Changes to an antibody Fv against a BamD-like lipoprotein from Cytophagales

The target is an outer membrane lipoprotein BamD-like domain-containing protein from Cytophagales, or possibly one domain of it: MKNRLNFTLKPENLVVELLNTAEHYYEQGSYELATSYYTQVIALEPTQANLTYALYMRGMAHYECGEHADALIDWQQAQDLGFEHPWGIDLMELIK

The starting Fv, with each chain numbered sequentially from its first residue, is: VH: QVQLQQPGSELVRPGASVKLSCKASGYTFTRYGIHWVKQRPGQGLEWIGNIKPRTGKTNYNEKFKRKATLTVDTSSNTAYMELSSLTSEDSAVYFCTVPDLSYWGQGTSVTVSS VL: DVVMTQTPLSLPVSLGDQASISCRSSQSLLQYRYFNGLHWYLQKPGQSPKLLIYKVSNLASGVPDRFSGSGSGTDFTLKISRVEAEDLGVYFCSQSEVLPFTFGGGTKLEIK

Modelled complex:
Amino acid sequence: MKNRLNFTLKPENLVVELLNTAEHYYEQGSYELATSYYTQVIALEPTQANLTYALYMRGMAHYECGEHADALIDWQQAQDLGFEHPWGIDLMELIK
Amino acid sequence: QVQLQQPGSELVRPGASVKLSCKASGYTFTRYGIHWVKQRPGQGLEWIGNIKPRTGKTNYNEKFKRKATLTVDTSSNTAYMELSSLTSEDSAVYFCTVPDLSYWGQGTSVTVSS
Amino acid sequence: DVVMTQTPLSLPVSLGDQASISCRSSQSLLQYRYFNGLHWYLQKPGQSPKLLIYKVSNLASGVPDRFSGSGSGTDFTLKISRVEAEDLGVYFCSQSEVLPFTFGGGTKLEIK
């Protein structure tokens, strides 16, 4: 994508649209696509809350694909940012 | 095949304590948090707290902090809630639930009567 | 504590009607749309609550698509496109964003 022209999409709206798209694919079971969109969110360096959520969910998408090592990397990063699942999922026990 | 087995009822005297059980089966017990919810007629649903079975870490609703104590026994896949210093305000149905599995126990009806 | 206010308290319907239930939180549940800890439960008489919708708009397993959820921030809505007899009971919204977790006061869906 070398020759970019003006984009009319505001930067703050782009993170929201990418998160919506990622969640849509995740809920449909399209985990590879979900991973791609969560990765785009992470690369935009969003707010800490959106970053933490995107890391947690990318880890979930990796987990659903059986990619446990990648899931643990994402979940460790989310935990370093203070992630605690509100209902109390033990992410280490999911991998076991 | 997930199950959360709770006794149907408990009849207790004012001032006593009661320990309610929630025996889990059909899933890996240490994987998900267990939550406790109180329901009195006309009072709706009140979240009491939760416990993470692997670590024993708890979060309590401040309203219940001096009333309820949550524990687990991972060897029997059983969660417990002890209610202390019982009064008539404690008469209610108490549910255990694992929200991540969308599963609720059938609840224990506690009746505090003299 | 985050107070969850449901309206109406009672919603009489005929079978086949559309139904709409509102839940308002005393503070924003969604500073970030995807950490959206707003859920809907149905409790039928004599039964435990059953999760219908999680994170505002996602149907729980086995829930028919006549149920939908929407909203953001402080205002949330559950809709039933065509009420069936099995839908009757008390609906609760719940938030899991801020400790302590809290429930709405309930909306009784009942036949006129």
């Amino acid at each position: 994508m070398k020759n970019r022209l003006n984009f009319t999409l505001k930067p703050e709206n782009l993170v929201v649209e990418l998160l919506n798209t990622a969640e849509h694919y995740y809920e449909q079971g399209s985990y590879e696509l979900a991973t791609s969109y969560y990765t785009q969110v992470i690369a935009l360096e969003p707010t800490q809350a959106n970053l933490t959520y995107a890391l947690y969910m990318r880890g979930m998408a990796h987990y659903e694909c059986g990619e446990h090592a990648d899931a643990l990397i994402d979940w460790q990063q989310a935990q370093d940012l203070g992630f605690e699942h509100p209902w109390g999922i033990d992410l280490m026990e999911l991998i076991k | 095949q997930v199950q959360l087995q709770q006794p149907g009822s408990e009849l207790v005297r004012p001032g006593a304590s009661v320990k309610l059980s929630c025996k889990a089966s059909g899933y890996t017990f240490t994987r998900y948090g267990i939550h406790w919810v109180k329901q009195r007629p006309g009072q709706g649903l009140e979240w009491i707290g939760n416990i993470k079975p692997r670590t024993g870490k708890t979060n309590y609703n401040e309203k219940f902090k001096r009333k309820a104590t949550l524990t687990v026994d991972t060897s029997s896949n059983t969660a417990y809630m002890e209610l202390s210093s019982l009064t008539s305000e404690d008469s209610a149905v108490y549910f255990c639930t694992v929200p991540d599995l969308s599963y609720w126990g059938q609840g224990t009806s506690v009746t505090v009567s003299s | 504590d985050v107070v969850m206010t449901q309206t109406p308290l009672s919603l009489p319907v005929s079978l086949g009607d559309q139904a709409s239930i509102s839940c308002r939180s005393s503070q924003s549940l969604l500073q970030y749309r995807y950490f959206n800890g707003l859920h809907w439960y149905l409790q039928k008489p004599g039964q435990s609550p059953k999760l219908l919708i999680y994170k505002v708009s996602n149907l729980a397993s086995g829930v028919p698509d006549r149920f939908s959820g929407s909203g953001s921030g402080t205002d949330f809505t559950l809709k039933i496109s065509r009420v069936e007899a099995e839908d009757l009971g008390v609906y609760f919204c719940s938030q899991s964003e801020v400790l302590p977790f809290t429930f709405g006061g309930g909306t009784k869906l009942e036949i006129k």

All structures and binding outcomes here are computed predictions, and none is measured.

Following VL N58->T, in CDR-L2, the modelled complex is less stable. The asparagine hydrogen bonds to E23 and rests against E27, both on a target helix, whereas threonine only grazes E27. The nearby VL Y54 also loses its hydrogen bond to target E27. The shorter, branched side chain probably cannot reach far enough to hold this helix. The starting Fv remains the parent sequence.

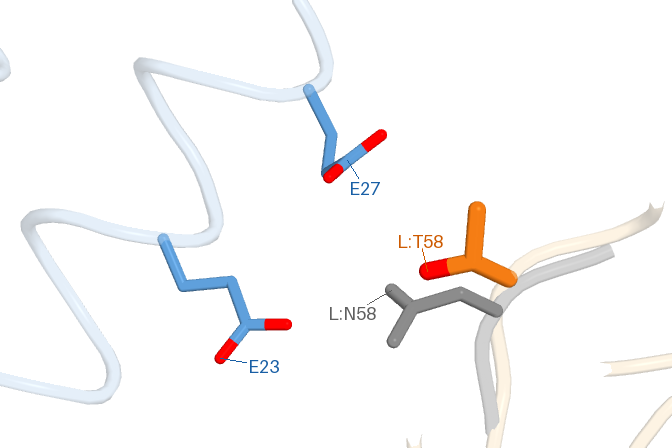
VL N58->T beside target E23 and E27, with the old side chain gray, the new one orange and target residues blue, as in all the close-ups. Each close-up shows one of several predicted models, with close polar atoms joined by dashes; the text follows the consensus of the predictions, so the two can differ.

Relative to the parent sequence, VL N58->F together with VL F101->M makes the Fv a better predicted binder. VL F58 gives up the hydrogen bond to target E23 but lies across E23, H24 and E27, where a broad ring can cover the histidine and the nonpolar stems of the glutamates. In CDR-L3, VL F101 sits against target P86, and the flexible methionine meets W87 instead. New contacts also form between VH K52 and target G88, VL F35 and target E23, and VL S96 and target P86. Better coverage of the helix and a closer fit around the loop are both plausible causes, and the gain cannot be assigned to either change. This mutant becomes the parent sequence.

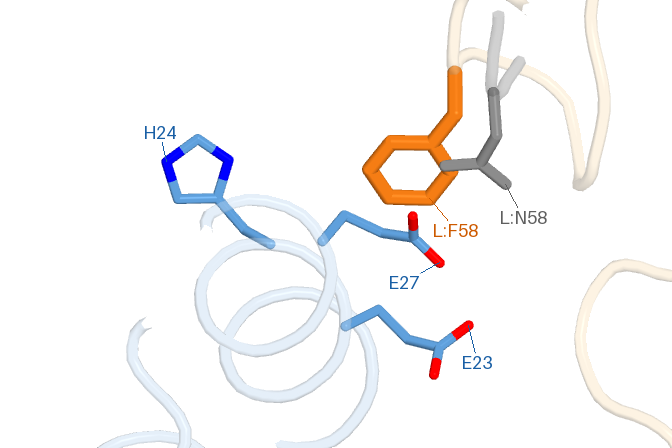
VL N58->F with target E23, H24 and E27.

Between the parent sequence and the mutant with VH N50->F and VL F35->S, the better predicted binder is the parent, by a wide margin. VH N50, in CDR-H2, only brushes target P86, and the new ring reaches W87 and G88. VL F35, in CDR-L1, covers a helical patch of target V16, L19, N20, E23 and Y53, of which serine keeps just a faint touch on Y53. VH Y32 gains contact with target L94, but the salt bridge from VH K52 to target E84 is lost, as are the hydrogen bond from VL N36 to target N20 and the contact of VL Y34 with target H85. Uncovering the patch is a likely cost, although the added bulk at VH 50 may also disturb the fit. Both changes are dropped.

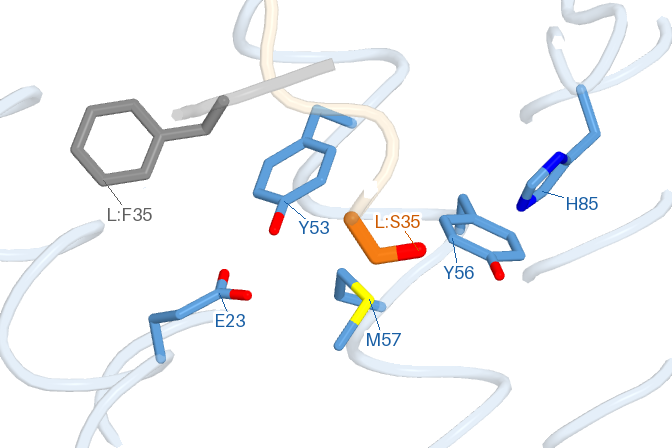
VL F35->S with target E23, Y53, Y56, M57 and H85, the earlier binder superposed on the mutant's pose.

Should the Fv carry VH P99->H, in CDR-H3, its affinity is expected to fall. Proline lies against target W87, and histidine keeps that contact while adding a hydrogen bond. Further hydrogen bonds form from VL S96 to target W87 and from VH N50 to the backbone of target P86. However, VH K52 loses its salt bridge to target E84, VL F35 leaves target E23, and VL S96 leaves target P86. The larger side chain may shift the target loop at a cost that the new bonds do not repay. Proline stays.

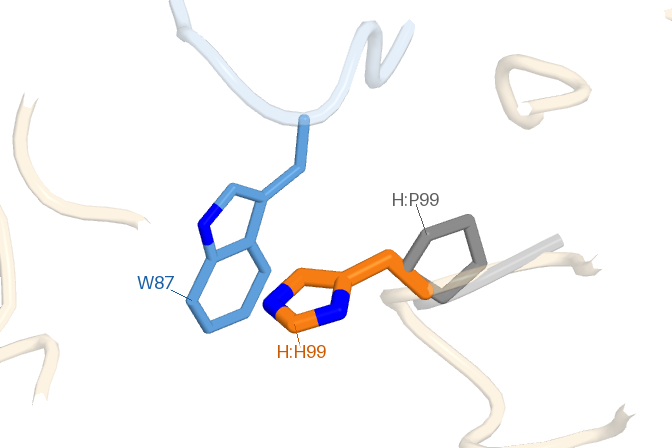
VH P99->H beside target W87.

VH P99->I may render the Fv much less potent at binding than the parent sequence, according to the prediction. Isoleucine is nonpolar, yet it holds no lasting contact with the target where proline meets W87. VL F35 moves off target V16 and L19 and picks up P86, while VL Y34 loses target H85. Such distant effects suggest that the whole Fv sits differently, perhaps because proline's compact ring also shapes CDR-H3. The parent sequence is unchanged.

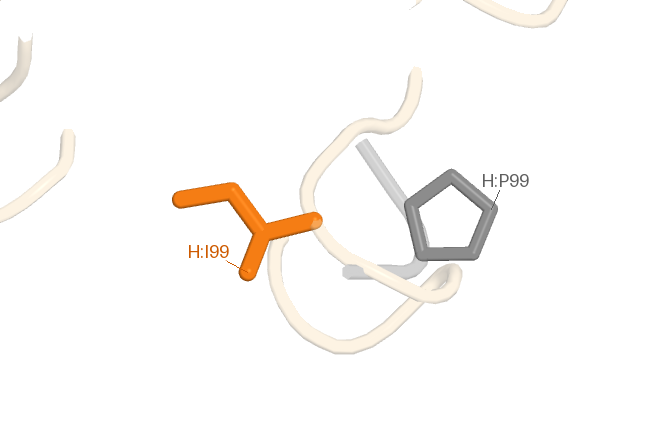
VH P99->I, with the earlier binder superposed on the mutant's pose and no target residue near enough to draw.

After VL Y34->I, in CDR-L1, the predicted affinity is higher. Isoleucine touches the same target residues as tyrosine, namely Y53 on a helix and H85 and P86 in the loop, so its own contacts do not explain the gain. Elsewhere, VH N50 forms a hydrogen bond to the backbone of target P86, and VL L99 takes over from VL S96 against that proline. A smaller nonpolar side chain may let the loop settle more snugly between VH and VL. This mutant is the new parent sequence.

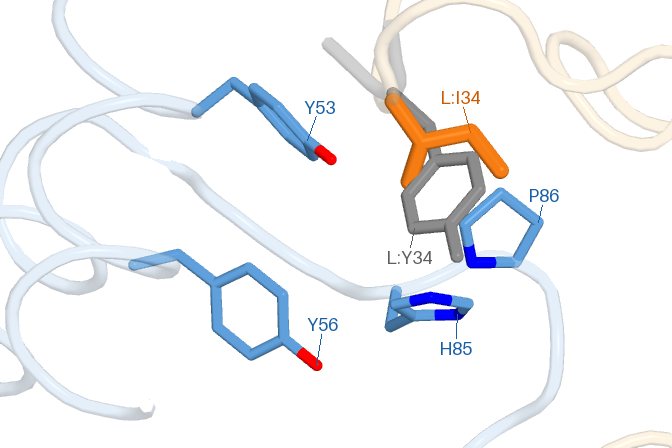
VL Y34->I among target Y53, Y56, H85 and P86.

Following VH P99->I, now made with VL I34 in place, the modelled complex is far less stable. The parent's proline still meets target W87, but the mutant cannot be placed reliably on the target, so there are no new contacts to read. The same change thus fares badly in both backgrounds, suggesting that nonpolar character alone cannot replace proline. It is again discarded.

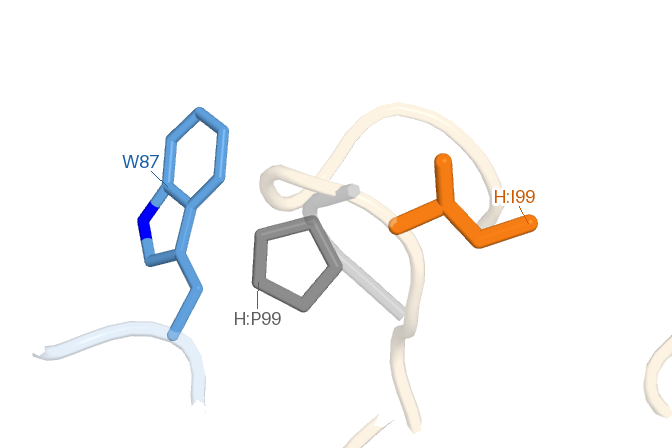
VH P99->I near target W87, with the mutant superposed on the parent's pose.

Relative to the parent sequence, VH R54->W, in CDR-H2, makes the Fv a much poorer predicted binder. The arginine lies along target D90 and E93 and forms a salt bridge with D90. With tryptophan, no trustworthy binding arrangement emerges. A long, positively charged side chain suits this acidic stretch, and a rigid, neutral ring probably fails to satisfy it. Arginine is retained.

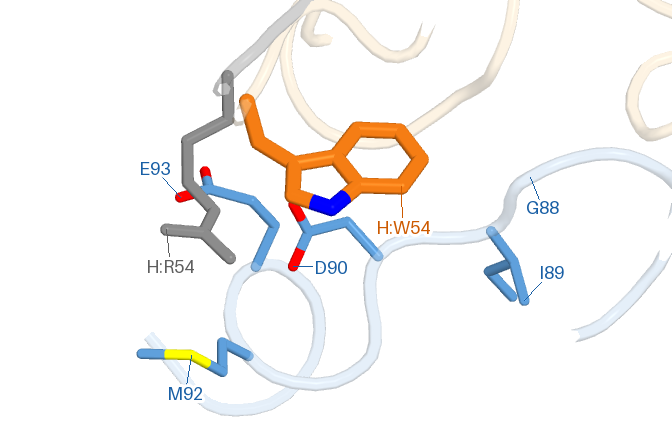
VH R54->W near target G88, I89, D90, M92 and E93, with the mutant superposed on the parent's pose.

Of the parent sequence and the mutant combining VH R54->F with VL I34->P, the parent is predicted to bind far better. The mutant's position on the target is uncertain. Phenylalanine, like tryptophan, removes the charge that pairs with target D90, which could be enough to explain the result. Proline replaces the side chain that meets target Y53, H85 and P86 and may also bend CDR-L1, but its share of the loss is unknown. Neither change is kept.

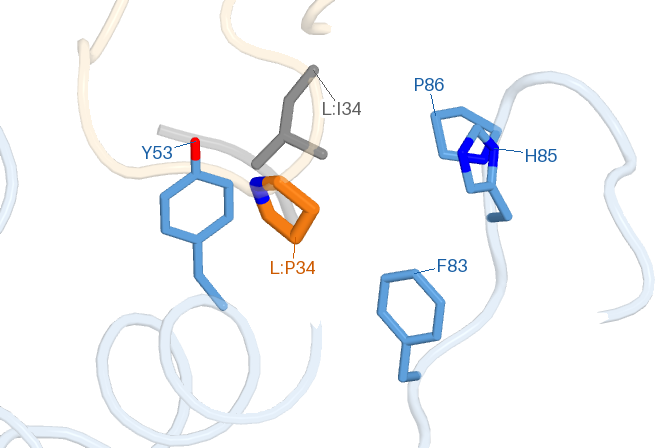
VL I34->P with target Y53, F83, H85 and P86.

Should the Fv carry VL R33->W and VL I34->M, its predicted affinity will hold about steady. In CDR-L1, VL R33 contacts target P86, whereas tryptophan lies against T52, G82 and F83. VL M34 keeps target H85 and P86 but lets go of Y53. The new contacts may offset the lost ones, or neither set may matter much. With no clear gain, the parent sequence stands.

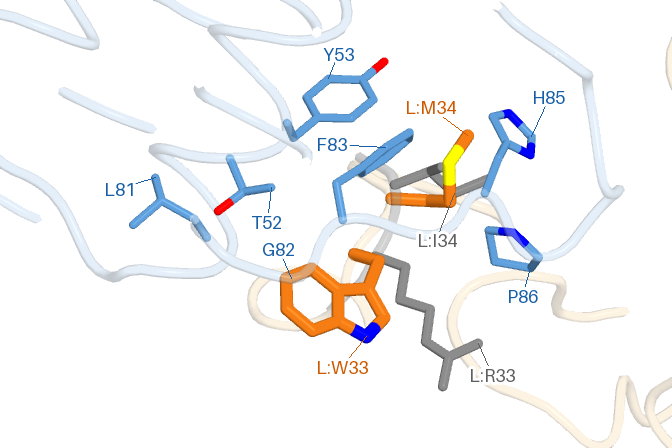
VL R33->W and VL I34->M with target T52, Y53, L81, G82, F83, H85 and P86.

By prediction, VH P99->G may render the Fv far less potent at binding than the parent sequence. Glycine removes the ring that rests on target W87 and frees the backbone, and the mutant finds no dependable pose. Since histidine, isoleucine and glycine all do worse, the position seems to need proline's particular shape and rigidity. The change is dropped.

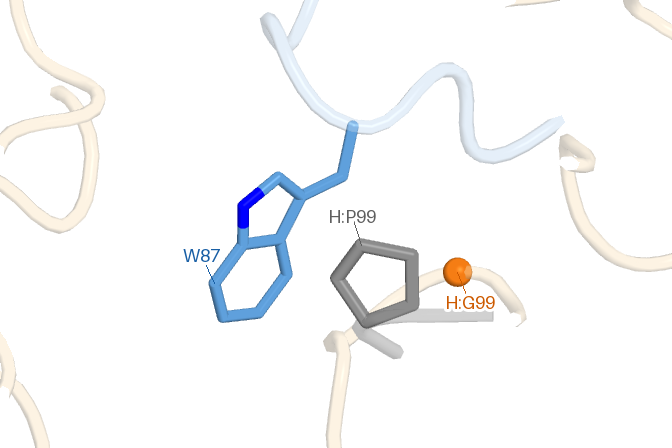
VH P99->G near target W87, with the mutant superposed on the parent's pose.

After VL M101->A, the computed affinity is much lower. Methionine reaches target W87, while alanine makes no persistent contact, and the neighbouring VL L99 loses target P86. The truncation probably leaves a gap beside the target loop that either methionine or the original phenylalanine can fill. This shows the value of bulk here without establishing that methionine beats phenylalanine. VL M101 stays.

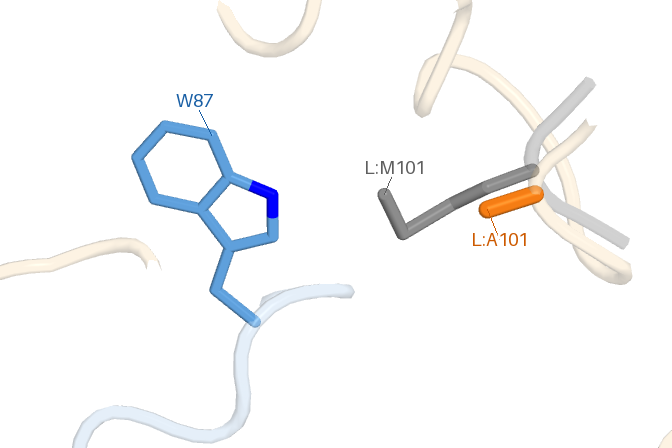
VL M101->A beside target W87.

Following VH R31->Y and VH N50->Y, the modelled complex is far less stable. In the parent sequence, VH R31 of CDR-H1 makes a backbone-to-backbone hydrogen bond with target D90 and lies against E93, while VH N50 bonds to the backbone of target P86. The mutant yields no reliable arrangement. Tyrosine could in principle keep the backbone bond at VH 31, but it removes a positive charge near acidic target residues, and a ring at VH 50 may crowd the loop. The two effects cannot be separated, and both changes are discarded.

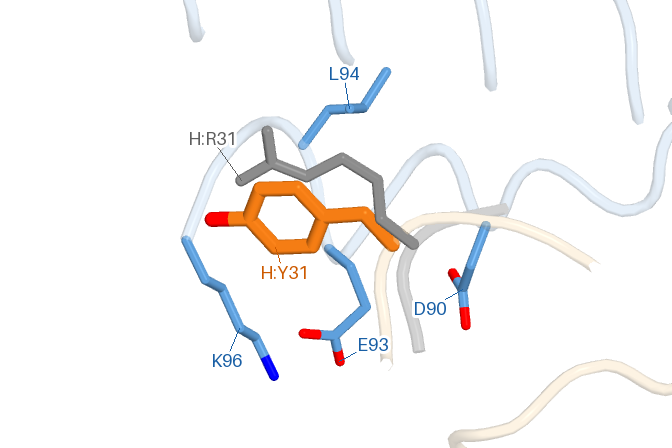
VH R31->Y with target D90, E93, L94 and K96.

Relative to the parent sequence, VL F35->P makes the Fv a poorer predicted binder. Proline keeps contact with target Y53 but gives up V16, L19, N20 and E23. This time the position is changed alone, and the result agrees with the earlier serine mutant. A large ring appears necessary to span the helical patch, though proline may also alter the CDR-L1 backbone. Phenylalanine remains.

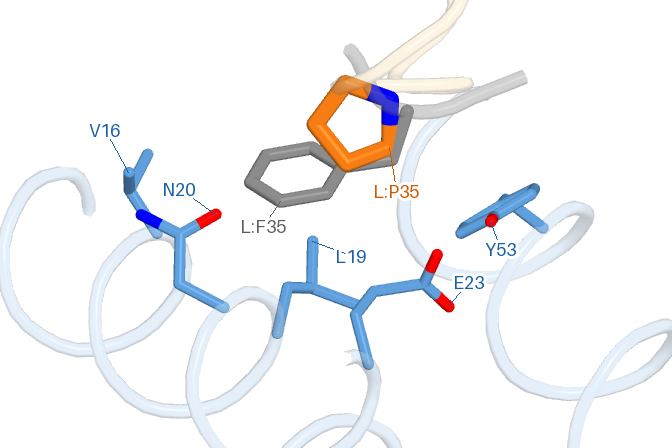
VL F35->P with target V16, L19, N20, E23 and Y53.

Of the parent sequence and the VH Y32->F mutant, neither is clearly the better predicted binder. Both rings sit against target I89 from CDR-H1. The tyrosine hydroxyl makes no hydrogen bond to the target, so the ring presumably does the work. The parent sequence keeps its tyrosine.

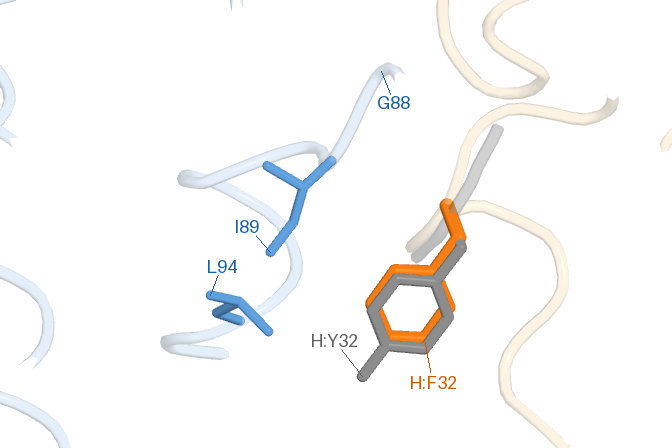
VH Y32->F with target G88, I89 and L94.

Should the Fv carry VL L30->P and VL Y54->V, its affinity is expected to fall steeply. VL L30, in CDR-L1, only skims target V16 and N50, whereas the framework residue VL Y54 both leans on target E27 and hydrogen bonds to it. Neither replacement keeps a steady contact. VL I34 also loses target H85, although VH N59 gains a hydrogen bond to target E84. Losing the tyrosine's reach and hydroxyl is the more obvious cost, but proline could also distort CDR-L1. Neither change goes forward.

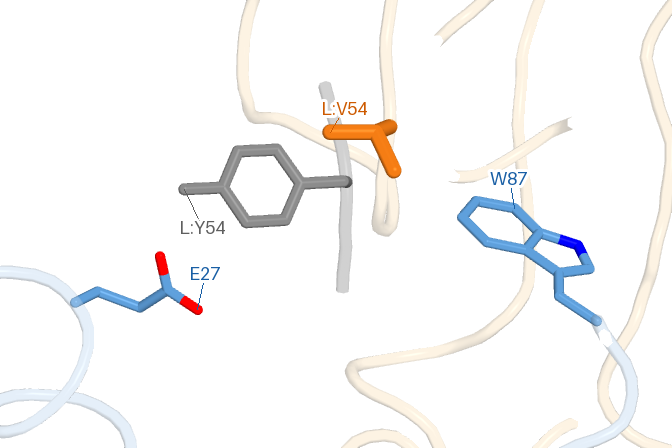
VL Y54->V with target E27 and W87.

VH N59->P with VL L99->I may leave the Fv about as potent at binding as the parent sequence, by prediction. VH N59, in CDR-H2, has only a glancing contact with target E84, and VL L99, in CDR-L3, touches target P86. Both contacts vanish, as does the hydrogen bond from VH N50 to the P86 backbone, while VL M101 gains contact with P86. These interactions seem dispensable or replaceable, so the VH N50 bond is unlikely to be the whole explanation for the earlier gain from VL I34. The parent sequence is kept.

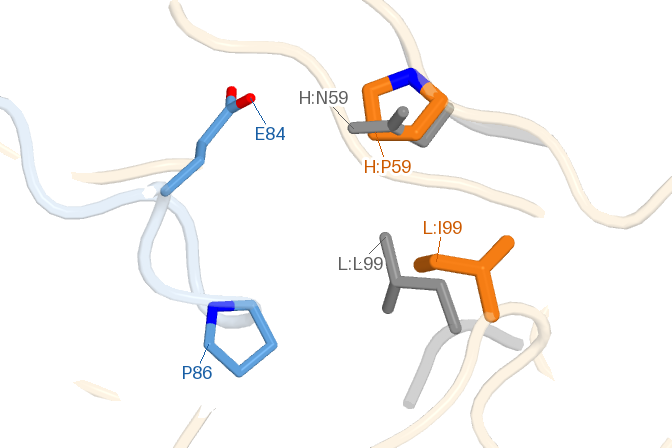
VL L99->I and VH N59->P with target E84 and P86.

The best design overall carries VL Y34->I, VL N58->F and VL F101->M, with VH unchanged. It is predicted to bind far better than the starting Fv, and its interface is modelled with confidence.

Its sequence is: VH: QVQLQQPGSELVRPGASVKLSCKASGYTFTRYGIHWVKQRPGQGLEWIGNIKPRTGKTNYNEKFKRKATLTVDTSSNTAYMELSSLTSEDSAVYFCTVPDLSYWGQGTSVTVSS VL: DVVMTQTPLSLPVSLGDQASISCRSSQSLLQYRIFNGLHWYLQKPGQSPKLLIYKVSFLASGVPDRFSGSGSGTDFTLKISRVEAEDLGVYFCSQSEVLPMTFGGGTKLEIK

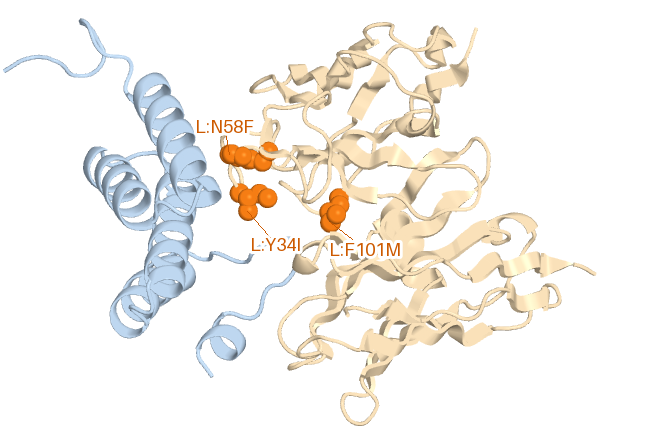
The whole final complex, with the target pale blue, the binder pale orange and the side chains that differ from the start as orange spheres.

The predictions favor a close fit around the target loop at P86 and W87. W87 is surrounded by VH H35, P99 and D100 and by VL H39, S96 and M101. Keep proline at VH 99 and a sizeable nonpolar side chain at VL 101, and prefer isoleucine to tyrosine at VL 34. VH R31, G33 and H35 hydrogen bond to the loop's backbone, though these bonds are not tested individually. VH 32 accepts either tyrosine or phenylalanine against target I89.

At the target's acidic E84, D90 and E93, the predictions favor positive charge. VH R54 has the most direct support, while VH K52 and K57 pair with E84 in the model. On the target helices, they favor broad rings: VL F35 over V16, L19, N20, E23 and Y53, and, with evidence only from paired changes, VL F58 across E23, H24 and E27 and VL Y54 bonded to E27. Avoid shrinking VL 35 or 101, placing threonine at VL 58, or trading VH R54 for an aromatic residue. Rings at VH 50 are also suspect, though they are never tried alone. Added contacts do not guarantee better predicted binding, as VH H99 shows, and they appear to help only when the rest of the interface stays in place.